The target is an N-acetyltransferase domain-containing protein.

Target sequence: MKFKVRVGNINDASSITRIYNQGIEDRIATLETRLRNEKDMTEWLTNREERYKVIVIEDDDNIIYGWASINVFNSRCCYSGVGDISIYIGREHRGKGVGKILLNALLHVAKEQDFHKLVLSTFDFNKVGHKLYKALGFREVGTYMEQGILDGKFVNITVMEKLL

Starting nanobody, numbered sequentially rather than by an antibody scheme: EVQLVESGGGLVQAGGSLRLSCAASGFAFGYLRMYWYRQAPGKEREWVAAISSKGTTNYADSVKGRFTISRDNSKNTVYLQMNSLKPEDTAVYYCNVKFQKGPDRTEEYWGQGTQVTVSS

Modelled complex:
């Protein structure tokens, strides 16, 4: 199966929303528990500046398997070279090497957009994500114990980084 | 700290022109899209125009052809040239910037606004 990674646009909003909501339902990538509607996601995509790209990975039939974003880490000027990343793979497409292809493409996009460093946060229990990030050269900076609350329980948050 | 300071509002007769300015500080202005919004008395705030870091512009239908948004990245300033003003353009005009943290979070900052009053 051949995959293509490209910059996402508003026509991808339905797929991006569905995949994001799967991540919320599955408790795997965000502390957010409220599902998003397509209108909100379309506005989020429309308001994004060119540097802070969203990319999608699709098959030969243009079916979106996952998406990733480079987000503002901090609004202060001194952090403008640091990007905060997110990656989401559709439920039925996980465990098939899609995440590695997508993350590798995101690293390339980040370099092109003048980022020198990427950071991410992930749940301590997300072992699949940890393995993916380490395979692409991220290192663990540390784990915040009981940093967040999810479904009434404290969760640990691991921070990872990669210099580009 | 992120700061946006609008200026250039005032009283003008219908058919006249005004140029609004928004001075920005505390963030990497050259990487971010800038927005103008307005709020008329008793109405909800509405989007007016946007300009990308590269200069691509978008406008609400109600102002298209009459208003021009522009920016000067060397001065960290965004402008709104308003021509052929109508009484219905009377509002407080706000400058806005959005920091996209992810689908679950957008940080927005607003200026205090500048009053535009168009008399008939």
């Amino acid at each position: 199966m051949k995959f293509k990674v490209r910059v996402g646009n508003i026509n991808d909003a339905s797929s991006i929303t569905r995949i994001y909501n799967q991540g919320i339902e599955d408790r795997i990538a965000t502390l957010e528990t409220r599902l998003r509607n397509e209108k909100d996601m379309t506005e989020w995509l429309t308001n994004r500046e060119e540097r802070y790209k969203v990319i999608v990975i699709e098959d030969d039939d243009n079916i979106i398997y996952g998406w990733a974003s480079i987000n503002v880490f901090n609004s202060r000027c001194c952090y403008s070279g640091v990007g905060d990343i997110s990656i989401y793979i559709g439920r039925e497409h996980r465990g098939k090497g899609v995440g590695k292809i997508l993350l590798n493409a995101l690293l390339h996009v980040a370099k092109e957009q003048d980022f020198h460093k990427l950071v991410l946060s992930t749940f301590d229990f997300n072992k699949v994500g940890h393995k993916l990030y380490k395979a692409l050269g991220f290192r663990e900076v540390g784990t915040y114990m009981e940093q967040g609350i999810l479904d009434g329980k404290f969760v640990n948050i691991t921070v990872m980084e990669k210099l580009l | 700290e992120v700061q946006l300071v609008e200026s250039g509002g005032g009283l003008v007769q219908a058919g006249g022109s005004l140029r609004l300015s928004c001075a920005a500080s505390g963030f990497a202005f050259g990487y971010l899209r800038m927005y103008w919004y307005r709020q008329a008395p008793g109405k909800e705030r509405e989007w007016v125009a946007a300009i990308s870091s590269k200069g691509t512009t978008n406008y609400a239908d109600s102002v298209k052809g009459r208003f021009t948004i522009s920016r000067d990245n060397s001065k960290n300033t965004v402008y709104l040239q308003m021509n052929s003003l109508k009484p219905e353009d009377t509002a407080v005009y706000y400058c806005n910037v959005k920091f996209q943290k992810g689908p679950d979070r957008t940080e927005e900052y607003w200026g205090q606004g500048t009053q535009v009053t168009v008399s008939s």

Every structure and binding outcome here is predicted by computation, and none is measured.

## Trial 1: G26R/K101V

Binder G26, in CDR1, grazes target S75, R76 and C77. K101, in CDR3, lies against target V72 and hydrogen-bonds to the F73 backbone. What does G26R/K101V do?

Prediction: The modelled interaction gets weaker, and the starting design remains the running best. R26 only skims the target, while V101 loses the hydrogen bond and most of the packing. That loss may outweigh new bonds elsewhere, though the changes are not tested separately.

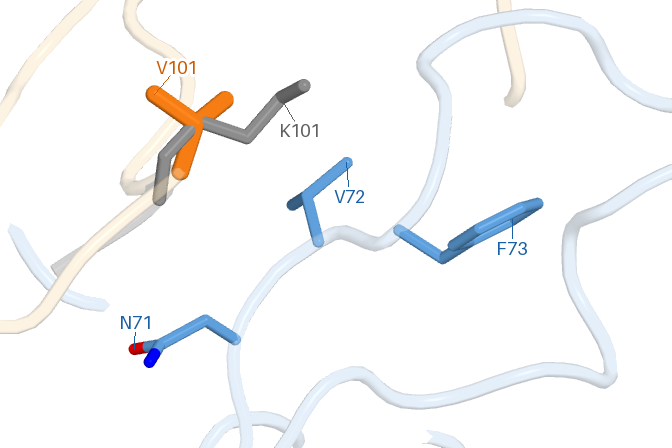
K101V near target N71, V72 and F73, with the old side chain gray, the new one orange and target residues blue. Only one of the repeated predictions is pictured each time, with dashes for its possible hydrogen bonds; the text goes by what most predictions agree on, which may be fewer bonds.

## Trial 2: Q100E

In CDR3, binder Q100 hydrogen-bonds to target W44, rests against R48 and pairs backbones with V72. How does Q100E fare?

Prediction: Predicted binding is essentially unchanged, so Q100 stays. Glutamate loses the W44 bond but lies against target N47 and R48 and keeps the backbone pairing, which may matter more.

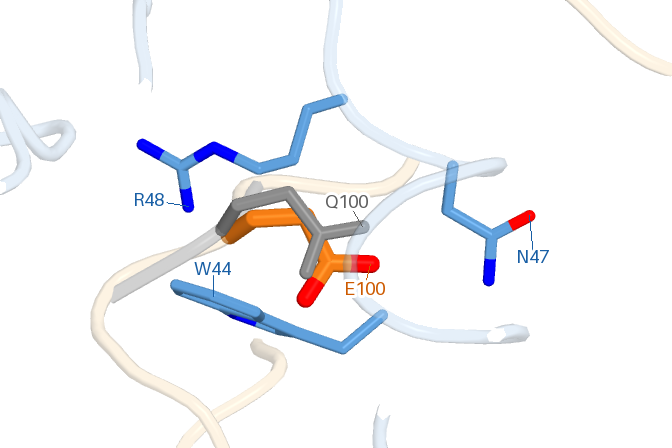
Q100E with target W44, N47 and R48.

## Trial 3: Y31L

The ring of binder Y31, in CDR1, leans on target R51 and S80. What follows from Y31L?

Prediction: Predicted affinity falls, and Y31 is retained. Leucine makes only glancing contacts, so this patch probably suits a broad aromatic ring, which can lie flat against an arginine.

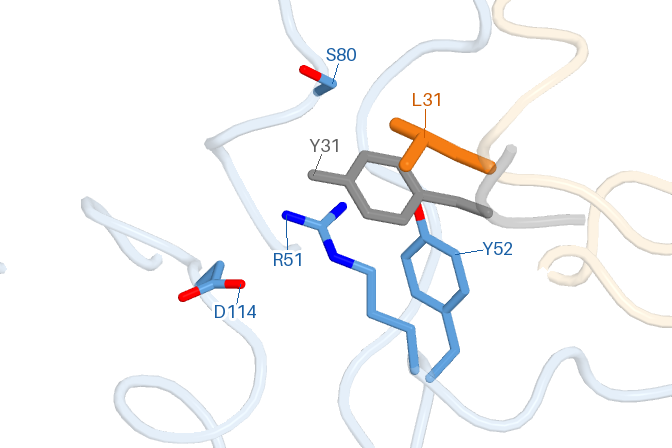
Y31L with target R51, Y52 and S80.

## Trial 4: G102R

Binder G102, in CDR3, hydrogen-bonds to target W44 through its backbone. What happens with G102R?

Prediction: Predicted affinity rises, and G102R joins the running best. Arginine forms a salt bridge with target D84 and a hydrogen bond to the I85 backbone, likely by reaching a strand that glycine cannot. Binder R33 also gains a salt bridge to target E49.

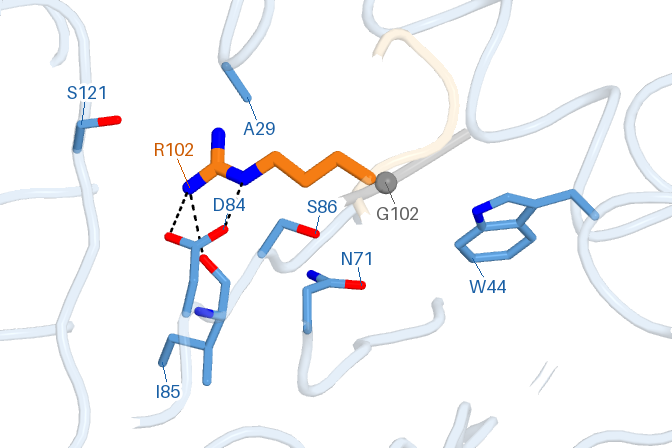
G102R with target W44, D84, I85 and S86.

## Trial 5: Y35T

Binder Y35, at the end of CDR1, hydrogen-bonds to target N47. Does Y35T make a difference?

Prediction: Modelled binding holds level, and Y35 stays. The shorter threonine makes no lasting target contact, suggesting that this bond contributes little.

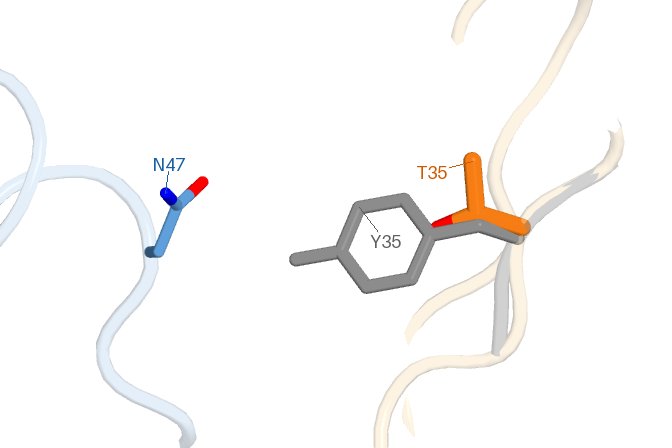
Y35T with target N47.

## Trial 6: S52G

In CDR2, binder S52 just brushes target E49. What is the effect of S52G?

Prediction: Predicted affinity is about the same, so the change is left out. Glycine brushes E49 too, and the serine hydroxyl appears dispensable.

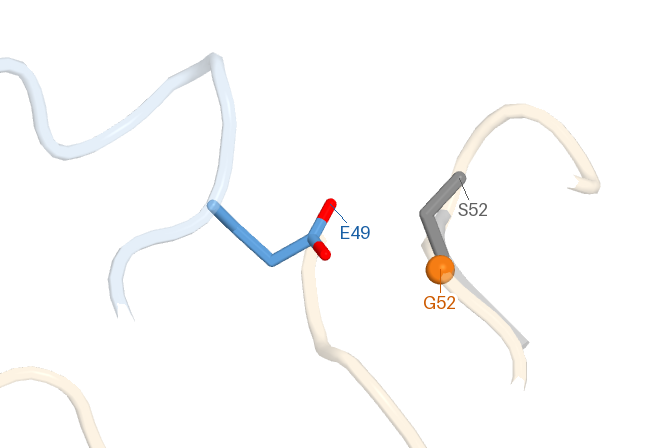
S52G with target E49.

## Trial 7: G26S

Binder G26 sits at the fringe of target S75, R76 and C77. How does G26S compare?

Prediction: The modelled interaction neither strengthens nor weakens, and G26 remains. Serine makes the same faint contacts, probably too distant to matter.

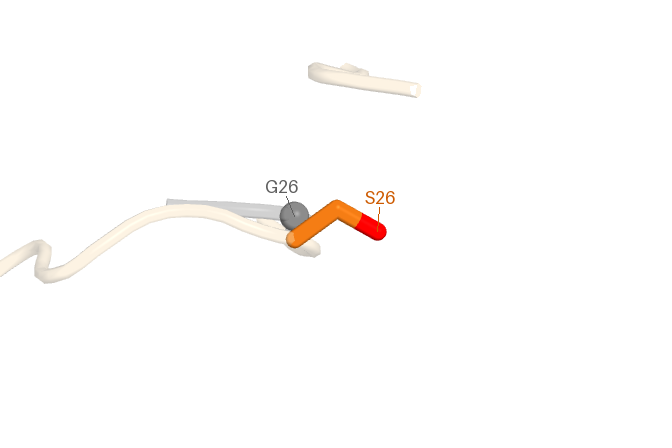
G26S, with no target residue close enough to be drawn.

## Trial 8: D104H

Binder D104, in CDR3, hydrogen-bonds to target T30 and presses against the similarly charged E32. What does D104H bring?

Prediction: Predicted binding is much as before, and D104 stays. Histidine removes the like-charge pairing and hydrogen-bonds to target R36, but the T30 bond goes, as does binder P103's backbone bond to R36. Gains and losses plausibly cancel.

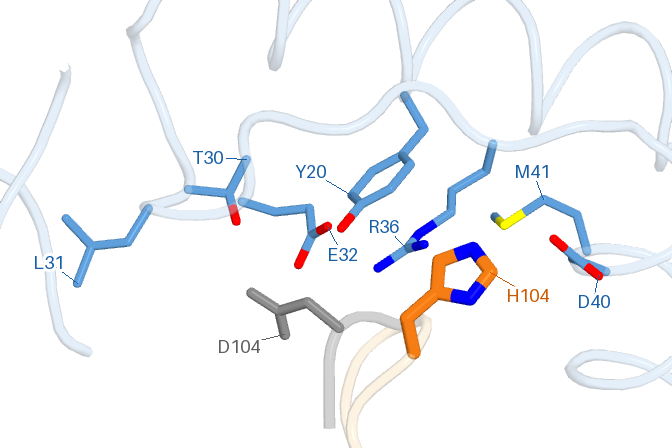
D104H with target T30, E32 and R36.

## Trial 9: G26F/R102M

Binder G26 lightly contacts the target loop around R76, while R102 bonds to target D84 and the I85 backbone. What comes of G26F/R102M?

Prediction: The pair is computed to be unfavorable and is dropped. F26 pairs backbones with target C77, and M102 settles against Y20, S86 and Y88 but gives up arginine's polar bonds. Losing the salt bridge is a likely cause, although F26 may share responsibility.

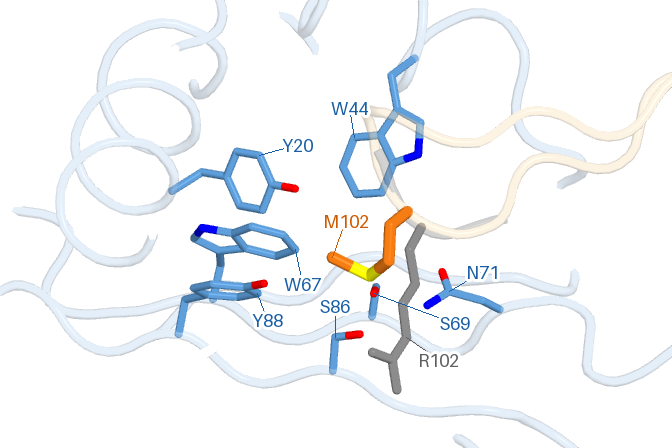
R102M with target Y20, S86 and Y88.

## Trial 10: R33M/D104K

Binder R33, in CDR1, holds target E49 by a salt bridge and a backbone hydrogen bond. D104 contacts target T30 and E32. How does R33M/D104K fare?

Prediction: Predicted affinity is lower, so neither change is kept. M33 retains only the backbone bond, while K104 moves to target R36 and forms a salt bridge with D40. Since position 104 tolerated histidine, the lost E49 bridge is the likelier cause, though lysine is not tested alone.

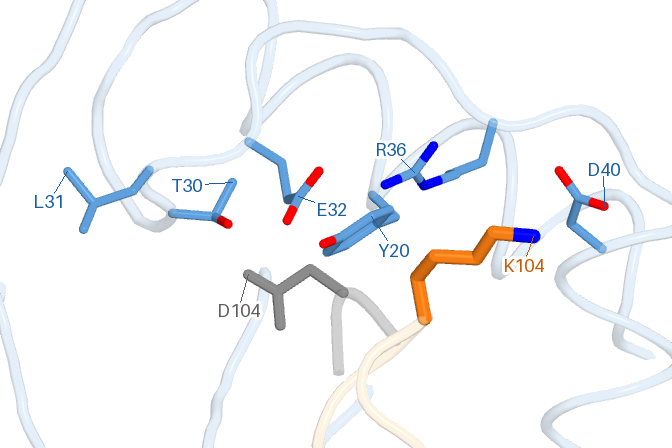
D104K with target T30, E32, R36 and D40.

## Trial 11: P103M

Binder P103, in CDR3, nestles among target Y20, M41, W44 and W67, its backbone bonded to R36. What does P103M do?

Prediction: Computed affinity hardly moves, and proline stays. Methionine keeps the backbone bond and most of the packing, trading W67 for R36 and D40. This largely hydrophobic pocket seems to accept different nonpolar shapes.

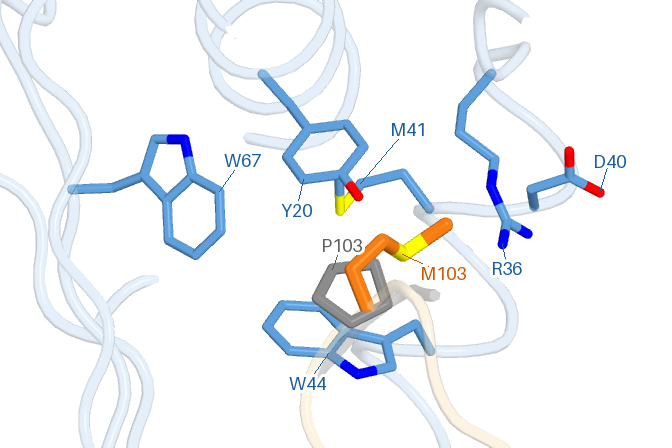
P103M with target Y20, M41, W44 and W67.

## Trial 12: Y31D/Y35N

Binder Y31 rests against target R51, and Y35 hydrogen-bonds to target N47. What results from Y31D/Y35N?

Prediction: Predicted binding is reduced, and both tyrosines remain. D31 forms a salt bridge with R51, while N35 loses steady contact. Y31L was unfavorable and Y35T neutral, which points toward the missing ring at 31, apparently not replaced by an exposed charge pair.

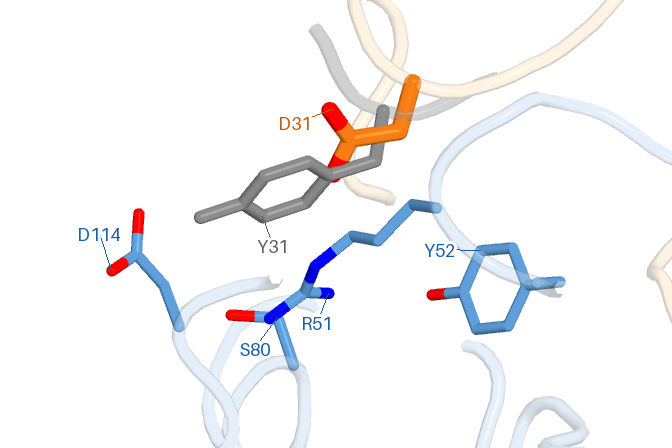
Y31D with target R51, Y52 and S80.

## Trial 13: A28F/F99M

In CDR1, binder A28 scarcely reaches target C77 and S80. In CDR3, F99 lies against target V72 and S75. What is the effect of A28F/F99M?

Prediction: The modelled interaction gets stronger, and both changes enter the running best. F28 spreads across target V72, N74, S75, R76, C77 and S80 and pairs backbones with S75, while M99 keeps the S75 contact. The ring plausibly fills space that alanine left empty, but neither change can be credited alone.

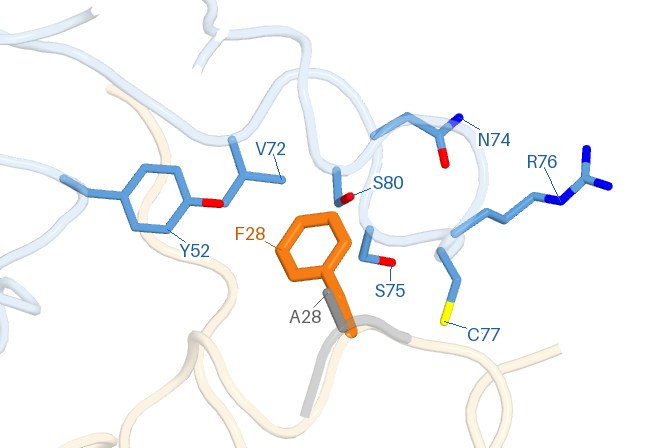
A28F with target V72, N74, S75, R76, C77 and S80.

## Trial 14: N58E

Binder N58, in CDR2, has no persistent target contact. Does N58E alter binding?

Prediction: Predicted binding is unchanged, and N58 stays. Glutamate also makes no lasting contact, so its charge probably lies too far away to count.

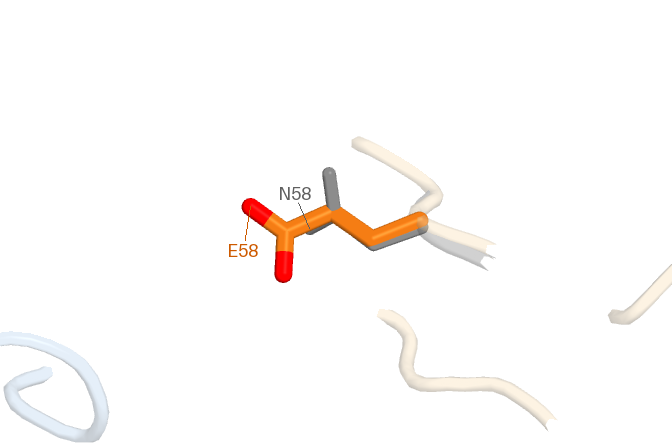
N58E, with no target residue near enough to be drawn.

## Trial 15: M99N

Binder M99 sits against target S75. What happens with M99N?

Prediction: Predicted affinity falls, so methionine is retained. Asparagine only grazes target V72 and S75. A larger nonpolar side chain, such as methionine or the earlier phenylalanine, seems to cover this spot better.

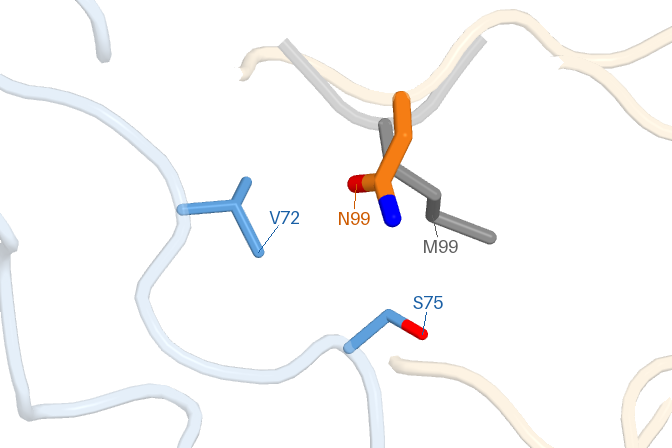
M99N with target V72 and S75.

## Trial 16: L32R

Binder L32, in CDR1, leans against target Y52. How does L32R fare?

Prediction: Predicted affinity is far lower, and the change is discarded. The complex cannot be modelled with confidence, so there are no reliable new contacts to interpret. Arginine's length or charge may be hard to accommodate here.

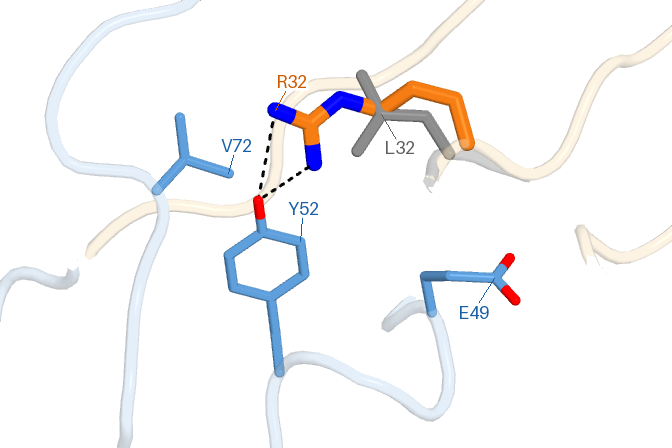
L32R with target E49, Y52 and V72.

## Trial 17: L32Q

Binder L32 still rests against target Y52. What follows from L32Q?

Prediction: Predicted binding is improved, and L32Q joins the running best. Glutamine touches target Y52 and V72 only lightly. Binder E107 regains a hydrogen bond to target S75, but other contacts disappear, including F28's backbone pairing with S75. The contacts do not clearly explain the gain.

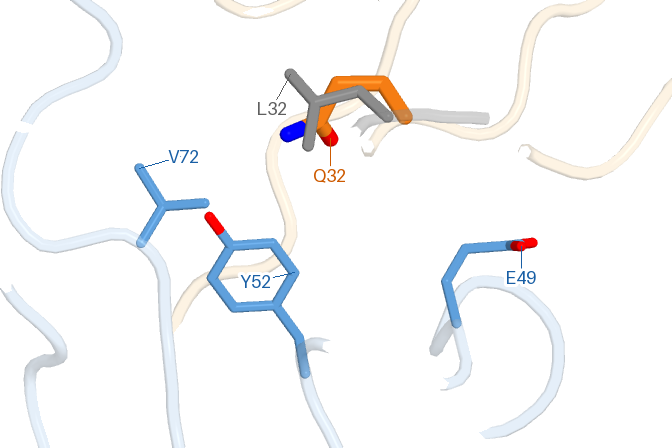
L32Q with target E49, Y52 and V72.

## Trial 18: R102K/P103L

Binder R102 engages target D84, I85 and S86, and P103 occupies the pocket around target W44. What does R102K/P103L do?

Prediction: The modelled interaction is about equally strong, so the running best stands. K102 preserves the D84 salt bridge without the I85 bond, and L103 still contacts target Y20, M41 and W44. Keeping a positive charge beside a nonpolar residue appears sufficient.

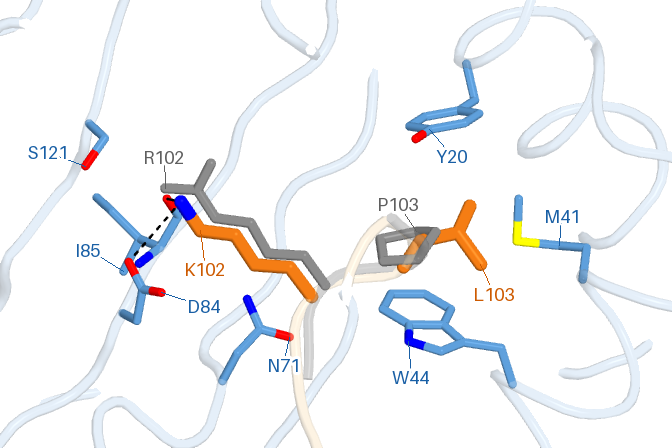
R102K/P103L with target Y20, M41, W44, D84 and I85.

## The overall best

The best design carries A28F/L32Q/F99M/G102R. Its predicted affinity is far higher than the starting design's, and its interface is modelled with confidence.

Final sequence: EVQLVESGGGLVQAGGSLRLSCAASGFFFGYQRMYWYRQAPGKEREWVAAISSKGTTNYADSVKGRFTISRDNSKNTVYLQMNSLKPEDTAVYYCNVKMQKRPDRTEEYWGQGTQVTVSS

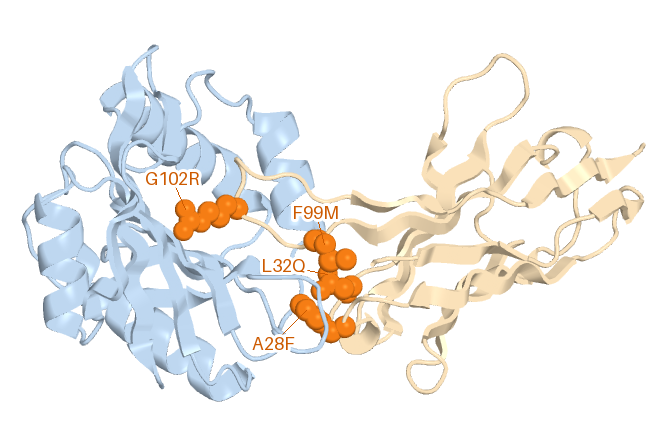
The final complex, with the target pale blue, the binder pale orange and side chains that differ from the start as orange spheres.

## What the target wants

In CDR3, the predictions favor a long, positive side chain at binder position 102 to meet target D84, and a nonpolar one at 103 for the pocket around target Y20, M41 and W44. Position 99 suits a sizeable nonpolar residue against target S75, while 100 pairs backbones with target V72.

In CDR1, they favor tyrosine at 31 against target R51 and neutral glutamine at 32. Phenylalanine at 28, covering the target loop around S75, is favored in combination with M99. Binder R33, which joins S53 in holding target E49, and K101, beside target V72, look worth keeping, although each was replaced only alongside another change.

The predictions argue against arginine at 32 above all, and also against asparagine at 99, losing the ring at 31 and probably removing the charge at 102. The single changes tried at 26, 35, 52, 58 and 104 make little computed difference. Nor is a new salt bridge enough in itself, as designs with D31 or K104 gain one and still have lower predicted affinity.